Minibinder design review: dihydroneopterin aldolase/epimerase domain-containing protein

The target was a dihydroneopterin aldolase/epimerase domain-containing protein from Betaproteobacteria.

Target sequence: MLAEIFLRDFVFDCFIGIHDFERGVRQRMQLNIVLQVTRMVPPRDDIALVLDYDYLRLQTLALVKDRVFETQEYLLGKVVDIAFGHPEVIGVLVETCKPDVYPDSAGVGCRLRLSRDEYQALRQQGAWLAD

Starting binder sequence: RPPTFEEKANLVRSKARYFVEQMMLISVELKPAIVNGREGFDIKIRSPEPLSDRVAARMAENIQYYAKMLDVEASVENVV

Folding the sequences together gives this model.
């Protein structure tokens, strides 16, 4: 059985971008995360028997609290690291979006789908985030 | 140190000018004002043609969000 848990349309403020008007001013960021897992339906109605997804929101907020980003691609990579921090996660789909870049667009963003096997291979090859 | 009111005006103007440049509009005029009972700015963005209601509303909302991050209000009007 392959199942999904998601954090949908999570909005937060972070320091991101390279333009002078962006420096020192937090900007709206929208985050979507889908976690692929192998178990979903617990045998009993007990919170201890399901994956706790609270870490997604909490660790993202901690990541961006006092940190300055230049690119969405780098921020996305950090969020992928967070998402794979739970051992039951076997794949992710992560999307960042800046909704305030152009008034005639819903937003500009980036999206990455990655299996745990692909993720581990990239890390082993030194083809993932260095920090 | 937090930005001064004049520094906030310059930053909000720069955000609005970014949209003027990206969307090939004409100009930004920004004046101090009381907006929703709070300190802020009245902003007029001149366009060569009327913007759609959706785009004009989104432009206003985007600038207002930016202003909120500076702890000031904004009122945005598209004019032709």
């Amino acid at each position: 059985m392959l199942a999904e848990i998601f954090l949908r349309d999570f909005v937060f403020d972070c320091f991101i971008g390279i333009h002078d008007f962006e420096r020192g001013v937090r900007q709206r960021m929208q985050l979507n995360i889908v976690l692929q897992v192998t178990r979903m339906v617990p045998p009993r109605d007990d919170i201890a028997l399901v994956l706790d997804y609270d870490y997604l929101r909490l660790q993202t907020l901690a990541l961006v609290k006092d940190r300055v980003f230049e690119t969405q691609e780098y921020l996305l990579g950090k969020v992928v690291d967070i998402a794979f921090g739970h051992p039951e996660v076997i794949g992710v789909l992560v999307e960042t979006c800046k909704p305030d870049v152009y008034p005639d667009s819903a937003g500009v963003g980036c999206r990455l789908r990655l299996s745990r096997d692909e993720y581990q291979a990239l890390r082993q090859q030194g083809a993932w985030l260095a920090d | 140190r937090p930005p001064t009111f004049e520094e906030k005006a310059n930053l909000v103007r720069s955000k609005a000018r970014y949209f003027v440049e990206q969307m090939m509009l004409i100009s930004v005029e920004l004046k101090p004002a009381i907006v929703n009972g709070r300190e802020g700015f009245d902003i007029k963005i001149r366009s060569p043609e009327p913007l759609s209601d959706r785009v004009a509303a989104r432009m206003a909302e985007n600038i207002q969000y930016y202003a909120k991050m500076l702890d000031v209000e904004a009122s945005v009007e598209n004019v032709v």

All structures and changes in binding described here were computed predictions, and none was checked by experiment.

The first variant put glutamate in place of Gln22, glutamine in place of Asn62 and phenylalanine in place of Tyr66 in the binder. The old residues had touched, respectively, target Tyr102, Asp100, and Phe21 with Val25. In a word, the prediction was better, and this became the parent sequence. Gln62 added hydrogen bonds to the backbone of target Pro99 and Tyr102, while Phe66 kept the ring contacts but gave up a hydrogen bond to the Phe21 backbone. Glutamine's longer reach may have helped, though no mutation was tested alone.

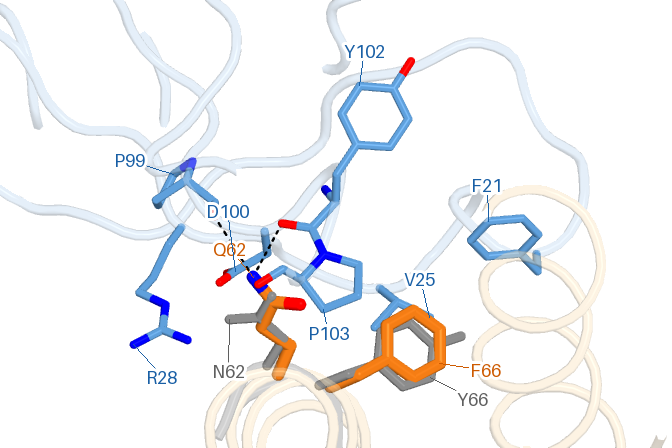
Glutamine in place of Asn62 and phenylalanine in place of Tyr66, with old side chains gray, new ones orange, and target residues including Phe21, Pro99 and Tyr102 blue. Throughout, dashed lines are the polar contacts of just the one model drawn; the discussion ignores those that don't recur across predictions.

Threonine went in place of binder Phe66, which lay against target Phe21 and Val25. Binding-wise, the variant was predicted to be impaired. Thr66 only grazed Val25 and no longer reached Phe21, probably because it was too small to cover this hydrophobic patch.

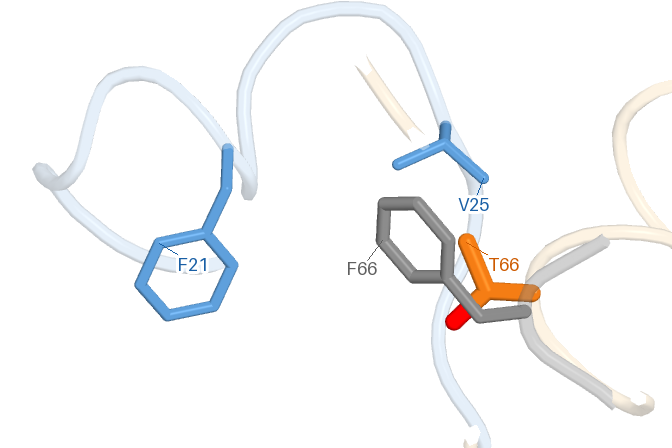
Threonine in place of Phe66, beside target Phe21 and Val25.

The next variant had glutamine in place of Glu22, glutamine in place of Arg58 and arginine in place of Tyr65. Glu22 had touched target Tyr102, Arg58 had hydrogen-bonded to the target backbone at Pro99 and Ser105, and Tyr65 had met target Asp13 and Arg28. Following these mutations, the target was expected to be bound far worse than by the parent sequence. Gln58 lost the backbone bonds, and Arg65, despite a salt bridge to target Asp100, left Asp13 and brought positive charge near Arg28. Either change could have contributed.

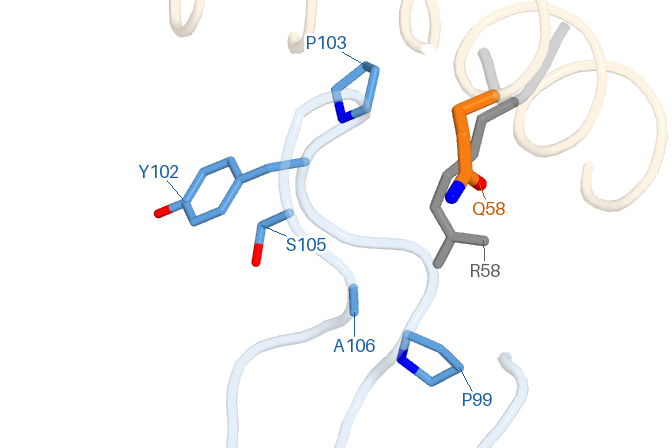
Glutamine in place of Arg58, near target Pro99, Pro103 and Ser105.

Asparagine was put in place of Met69, which rested on target Asp13 and Arg26 from the binder's second helix. For the binder carrying it, modelled association was favored over the parent sequence, and the mutation was kept. Asn69 hydrogen-bonded to the Arg26 backbone, and binder Phe66 gained contact with target Gln27. A short amide seemed to suit this polar spot better than methionine.

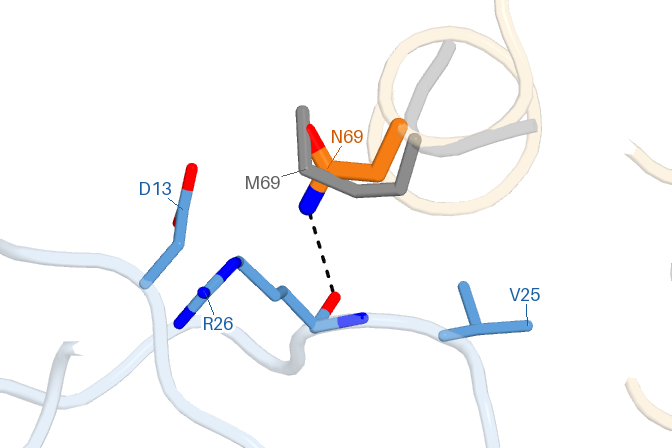
Asparagine in place of Met69, with target Asp13, Val25 and Arg26.

In the binder's first helix, methionine went in place of Phe19, which leaned on target Pro103. The computed result, in a word, was worse. Met19 still touched Pro103, although binder Phe66 lost target Gln27. Aromatic rings stack well against proline, and a flexible chain may have been a poor substitute.

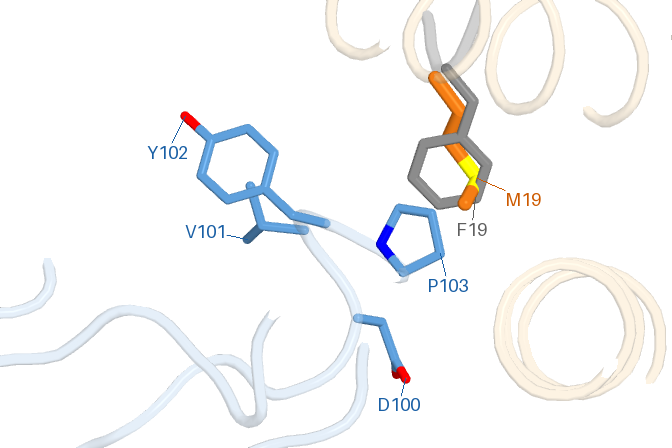
Methionine in place of Phe19, beside target Asp100 through Pro103.

Another variant combined glutamine in place of Met23, asparagine in place of Gln62 and alanine in place of Asn69. Met23 had touched target Pro103 and Asp104, while Gln62 had bonded to the target backbone at Pro99 and Tyr102, and Asn69 at Arg26. Predicted binding was severely impaired. The binder could not be placed reliably on the target, so no contacts were available to explain the loss.

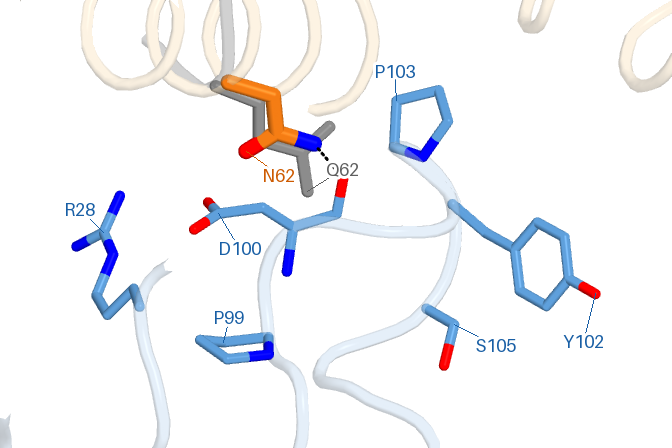
Asparagine in place of Gln62, near target Pro99, Asp100 and Tyr102.

Tyrosine in place of Pro3, valine in place of Ile26 and arginine in place of Glu39 changed binder loop and strand positions that had no consistent contact with the target. Following these mutations, the target was predicted to be bound better than by the parent sequence, and all three were carried forward. Tyr3 lay against target Gly24 and hydrogen-bonded to its backbone, while Val26 and Arg39 stayed out of the interface. Binder Leu11 also reached target Val25, and binder Tyr18 bonded to the backbone of target Val101. The added contacts offered a plausible explanation, but the mutations' separate effects were unknown.

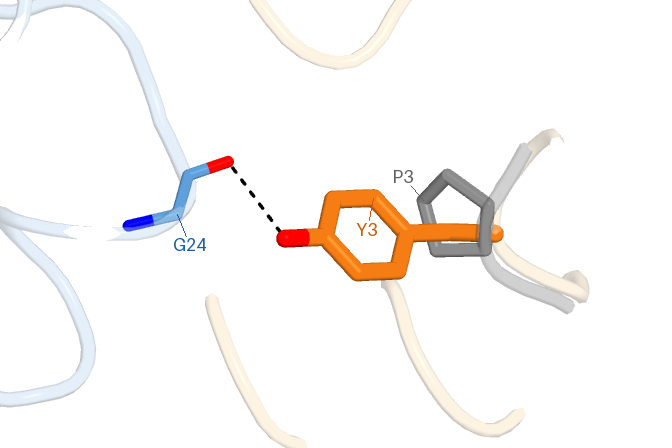
Tyrosine in place of Pro3, beside target Gly24.

Next came glutamate in place of Tyr18, isoleucine in place of Glu22 and glycine in place of Gln62. Tyr18 had touched target His19, Phe21 and Val101, Glu22 had met target Tyr102, and Gln62 had engaged the loop around target Asp100. Modelled association was strongly disfavored relative to the parent sequence. Glu18 retained only the Phe21 contact and sat near the target's own Glu22, while Gly62 lost the bonds to the target backbone. Charge repulsion, lost bonds and glycine's tendency to weaken helices may all have mattered.

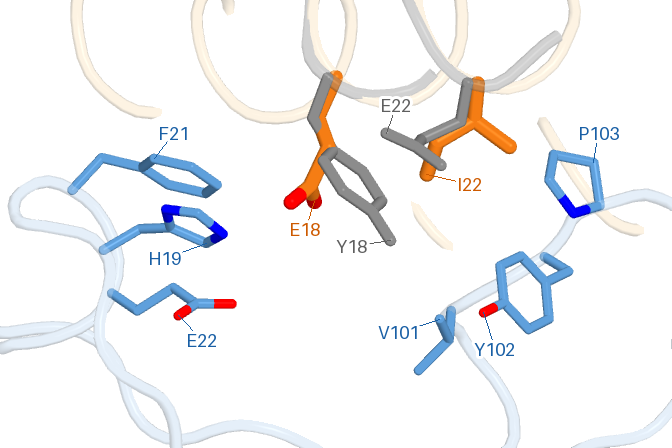
Glutamate in place of Tyr18 and isoleucine in place of binder Glu22, with target His19, Phe21, Glu22 and Tyr102.

Phenylalanine went in place of binder Lys15, which lay along target Phe21 and hydrogen-bonded to the backbone of target Asp100. Summed up in a word, the prediction was worse. Phe15 kept the Phe21 contact but could not make the bond, and binder Tyr18 lost its bond to target Val101. Lysine probably fitted because it offered both a hydrocarbon stem and a polar tip.

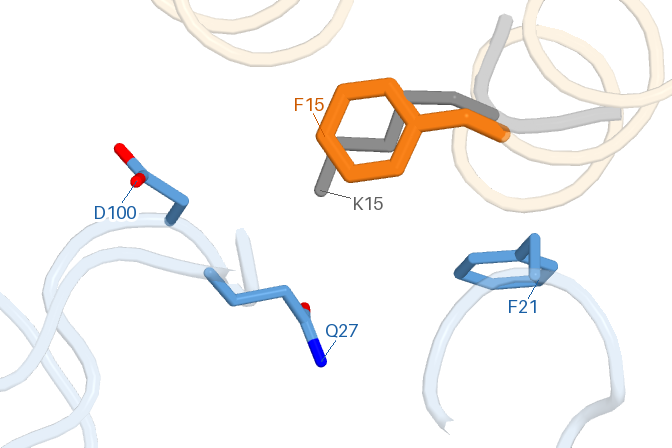
Phenylalanine in place of Lys15, with target Phe21, Gln27 and Asp100.

Tyrosine was tried in place of binder Gln62, the partner of the target backbone at Pro99 and Tyr102. In computed binding, the variant was greatly impaired. Tyr62 kept the Pro99 bond and touched target Pro103, but the Tyr102 bond disappeared, as did that from binder Arg58 to Pro99. The bulky ring may have disturbed the fit against this loop.

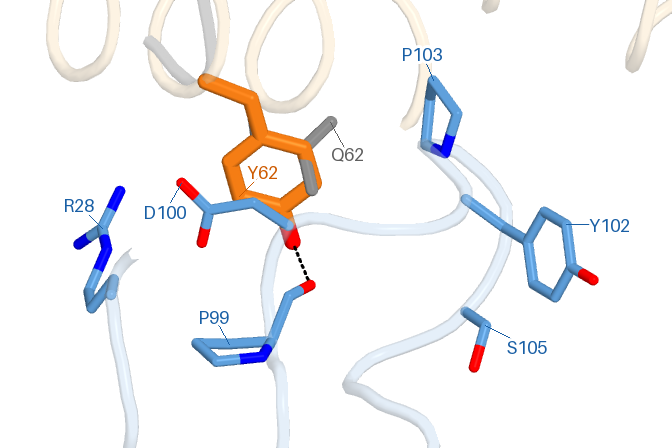
Tyrosine in place of Gln62, near target Pro99, Tyr102 and Pro103.

Phenylalanine was put in place of binder Leu11, which touched target Phe21 and Val25. Following this mutation, the target was expected to be bound about as well as by the parent sequence, which stayed unchanged. Phe11 kept those contacts and added target Gly24, suggesting room for a larger hydrophobic group but little benefit from it.

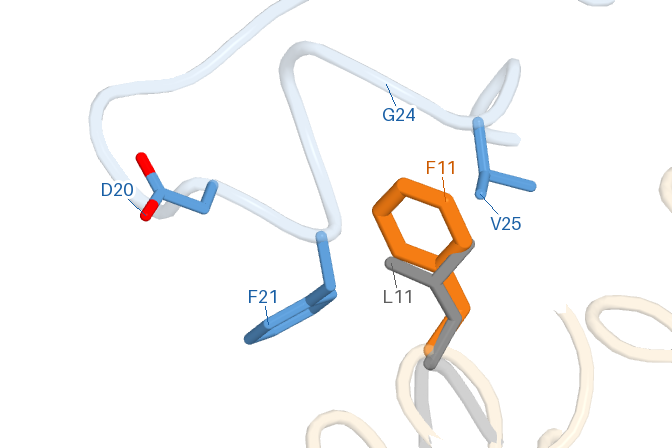
Phenylalanine in place of Leu11, beside target Phe21, Gly24 and Val25.

Histidine went in place of binder Gln62, whose amide bonded to target Pro99 and Tyr102. For this binder, predicted association was heavily disfavored relative to the parent sequence. His62 touched target Asp100 without making those bonds, and binder Arg58 again lost its bond to Pro99. Polarity alone was apparently insufficient without glutamine's reach and geometry.

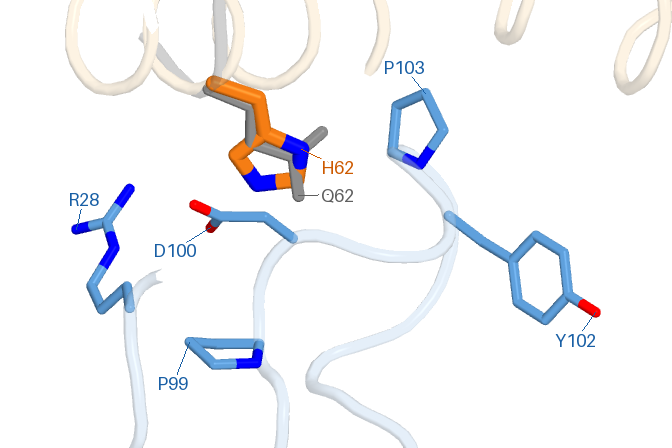
Histidine in place of Gln62, with target Pro99, Asp100 and Tyr102.

A further variant carried glutamine in place of Tyr3, valine in place of Lys15 and arginine in place of Gln62. The old residues had all hydrogen-bonded to the target backbone, at Gly24, at Asp100, and at Pro99 and Tyr102, respectively. In short, the prediction was far worse. No dependable bound arrangement emerged, so the removal of those bonding side chains was only a possible cause.

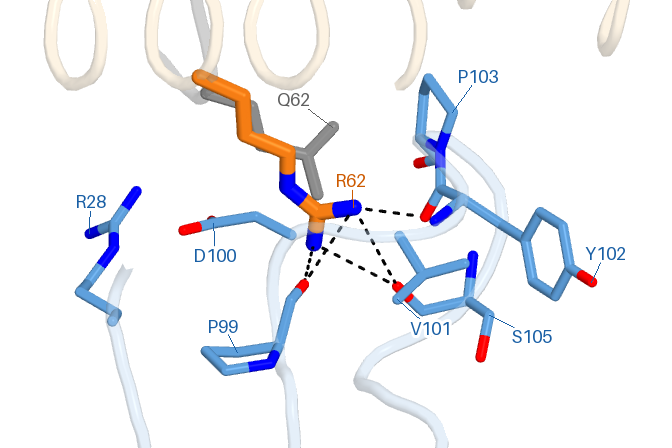
Arginine in place of Gln62, near target Arg28, Pro99, Asp100 and Tyr102.

Phenylalanine was put in place of binder Gln62, which rested on target Asp100 and bonded to the neighboring backbone. Binding-wise, the modelled variant was badly impaired. Phe62 touched target Asp100 and Pro103 but had no group to form hydrogen bonds. Binder Lys15 lost its bond to Asp100, and binder Arg58 switched its bond from target Pro99 to Pro103. Ring contact seemingly could not replace the polar network.

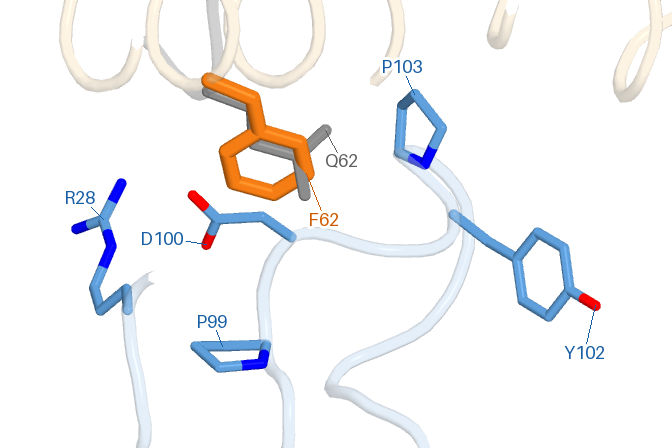
Phenylalanine in place of Gln62, beside target Pro99, Asp100 and Pro103.

Methionine in place of binder Phe19, still a neighbor of target Pro103, was tried again on the newer parent sequence. Following the mutation, the target was predicted to be bound less well. Met19 kept the proline contact, but binder Tyr18 lost its bond to target Val101 and binder Phe66 lost target Gln27. The repeat supported a preference for phenylalanine here.

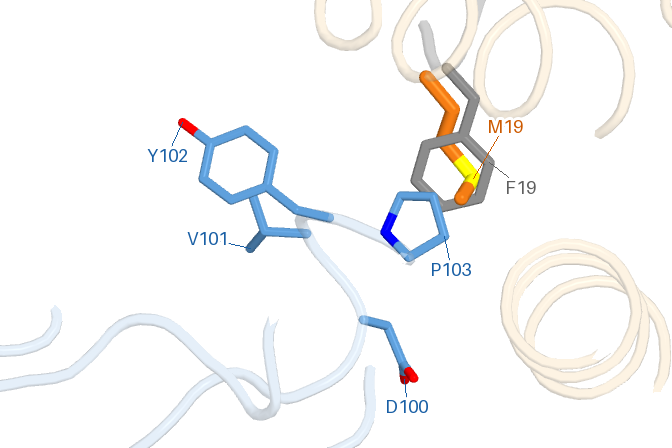
Methionine in place of Phe19, with target Val101, Tyr102 and Pro103.

Glutamine in place of Phe19, aspartate in place of Glu22 and glutamate in place of Arg58 came together. Phe19 and Arg58 had touched target Pro103, Arg58 had also bonded to target Pro99, and Glu22 had met target Tyr102. Computed association was strongly disfavored relative to the parent sequence. The binder's placement was uncertain, leaving only the conjecture that losing the ring and reversing a charge near an acidic target loop were costly.

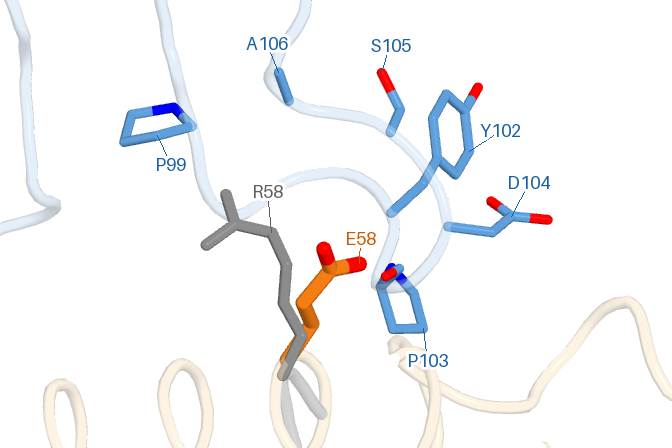
Glutamate in place of Arg58, laid onto the earlier design's pose, near target Pro99, Pro103 and Asp104.

Another variant had glutamate in place of Lys15, arginine in place of Tyr18 and leucine in place of Glu61. Lys15 and Tyr18 had touched target Phe21 and bonded to the target backbone, while Glu61 had formed a salt bridge with target Arg28. Put briefly, the predicted result was much worse. The complex could not be modelled with confidence, so the loss could not be traced to particular contacts.

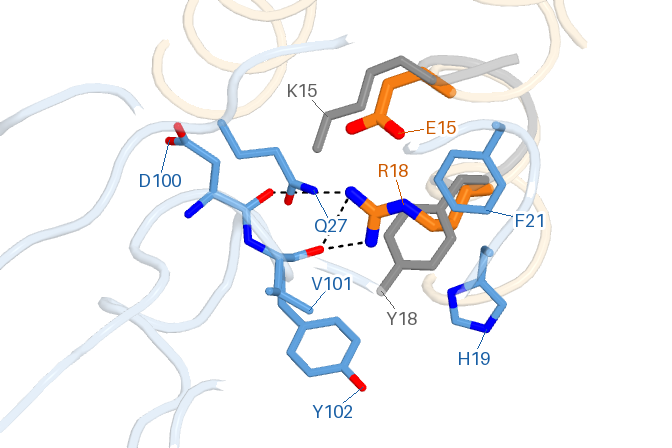
Arginine in place of Tyr18 and glutamate in place of Lys15, with target His19, Phe21, Asp100 and Val101.

Arginine in place of binder Tyr18 was then tried alone, removing the ring that touched target His19, Phe21 and Val101. In predicted binding, this variant was severely impaired. Arg18 still touched His19 and Phe21, and even hydrogen-bonded to His19, but lost Val101 entirely. Tyrosine probably served better by spanning the two target segments.

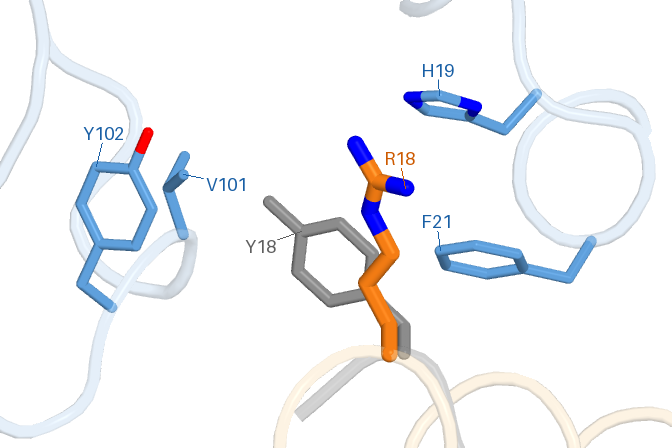
Arginine in place of Tyr18, beside target His19, Phe21 and Val101.

Valine in place of Leu11, tryptophan in place of Phe19 and lysine in place of Glu61 altered the binder's partners for target Phe21 and Val25, Pro103, and Arg28, respectively. Following these mutations, the target was expected to be bound far worse than by the parent sequence. Val11 lost Val25, and Lys61 lost the salt bridge to Arg28. Trp19 bonded to the backbone of target Val101, while binder Tyr18 ceased to. Reduced hydrophobic cover, charge reversal and crowding were all possible causes.

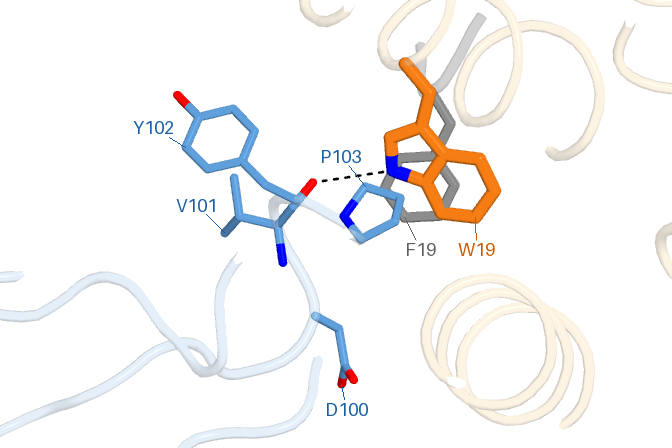
Tryptophan in place of Phe19, near target Val101 and Pro103.

The best design overall was the seventh variant, which differed from the start by Tyr3, Glu22, Val26, Arg39, Gln62, Phe66 and Asn69. It was predicted to bind far better than the starting design, with a confidently modelled interface.

Final binder sequence: RPYTFEEKANLVRSKARYFVEEMMLVSVELKPAIVNGRRGFDIKIRSPEPLSDRVAARMAEQIQYFAKNLDVEASVENVV

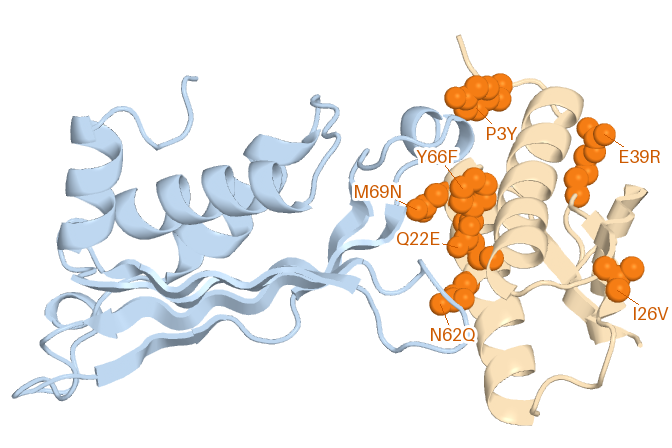
The final complex, with the target pale blue, the binder pale orange and side chains that differ from the start as orange spheres.

The predictions favored a binder that hydrogen-bonded to the backbone of the target loop from Pro99 to Pro103 and covered target Phe21 and Val25. The clearest preferences in the binder were glutamine at 62 and tyrosine at 18. Single mutations also supported lysine at 15, phenylalanine at 19 and 66, and asparagine at 69, which in the final model also bonded to target Asp13. Position 11 accepted leucine or phenylalanine. Binder Tyr3, Arg58, Glu61 and Tyr65 made plausible polar contacts, but were changed only alongside other residues.

The predictions disfavored rings at binder position 62, arginine at 18, phenylalanine at 15, methionine at 19 and a small polar side chain at 66. Less certainly, they argued against placing positive charge beside target Arg28 or negative charge beside target Glu22.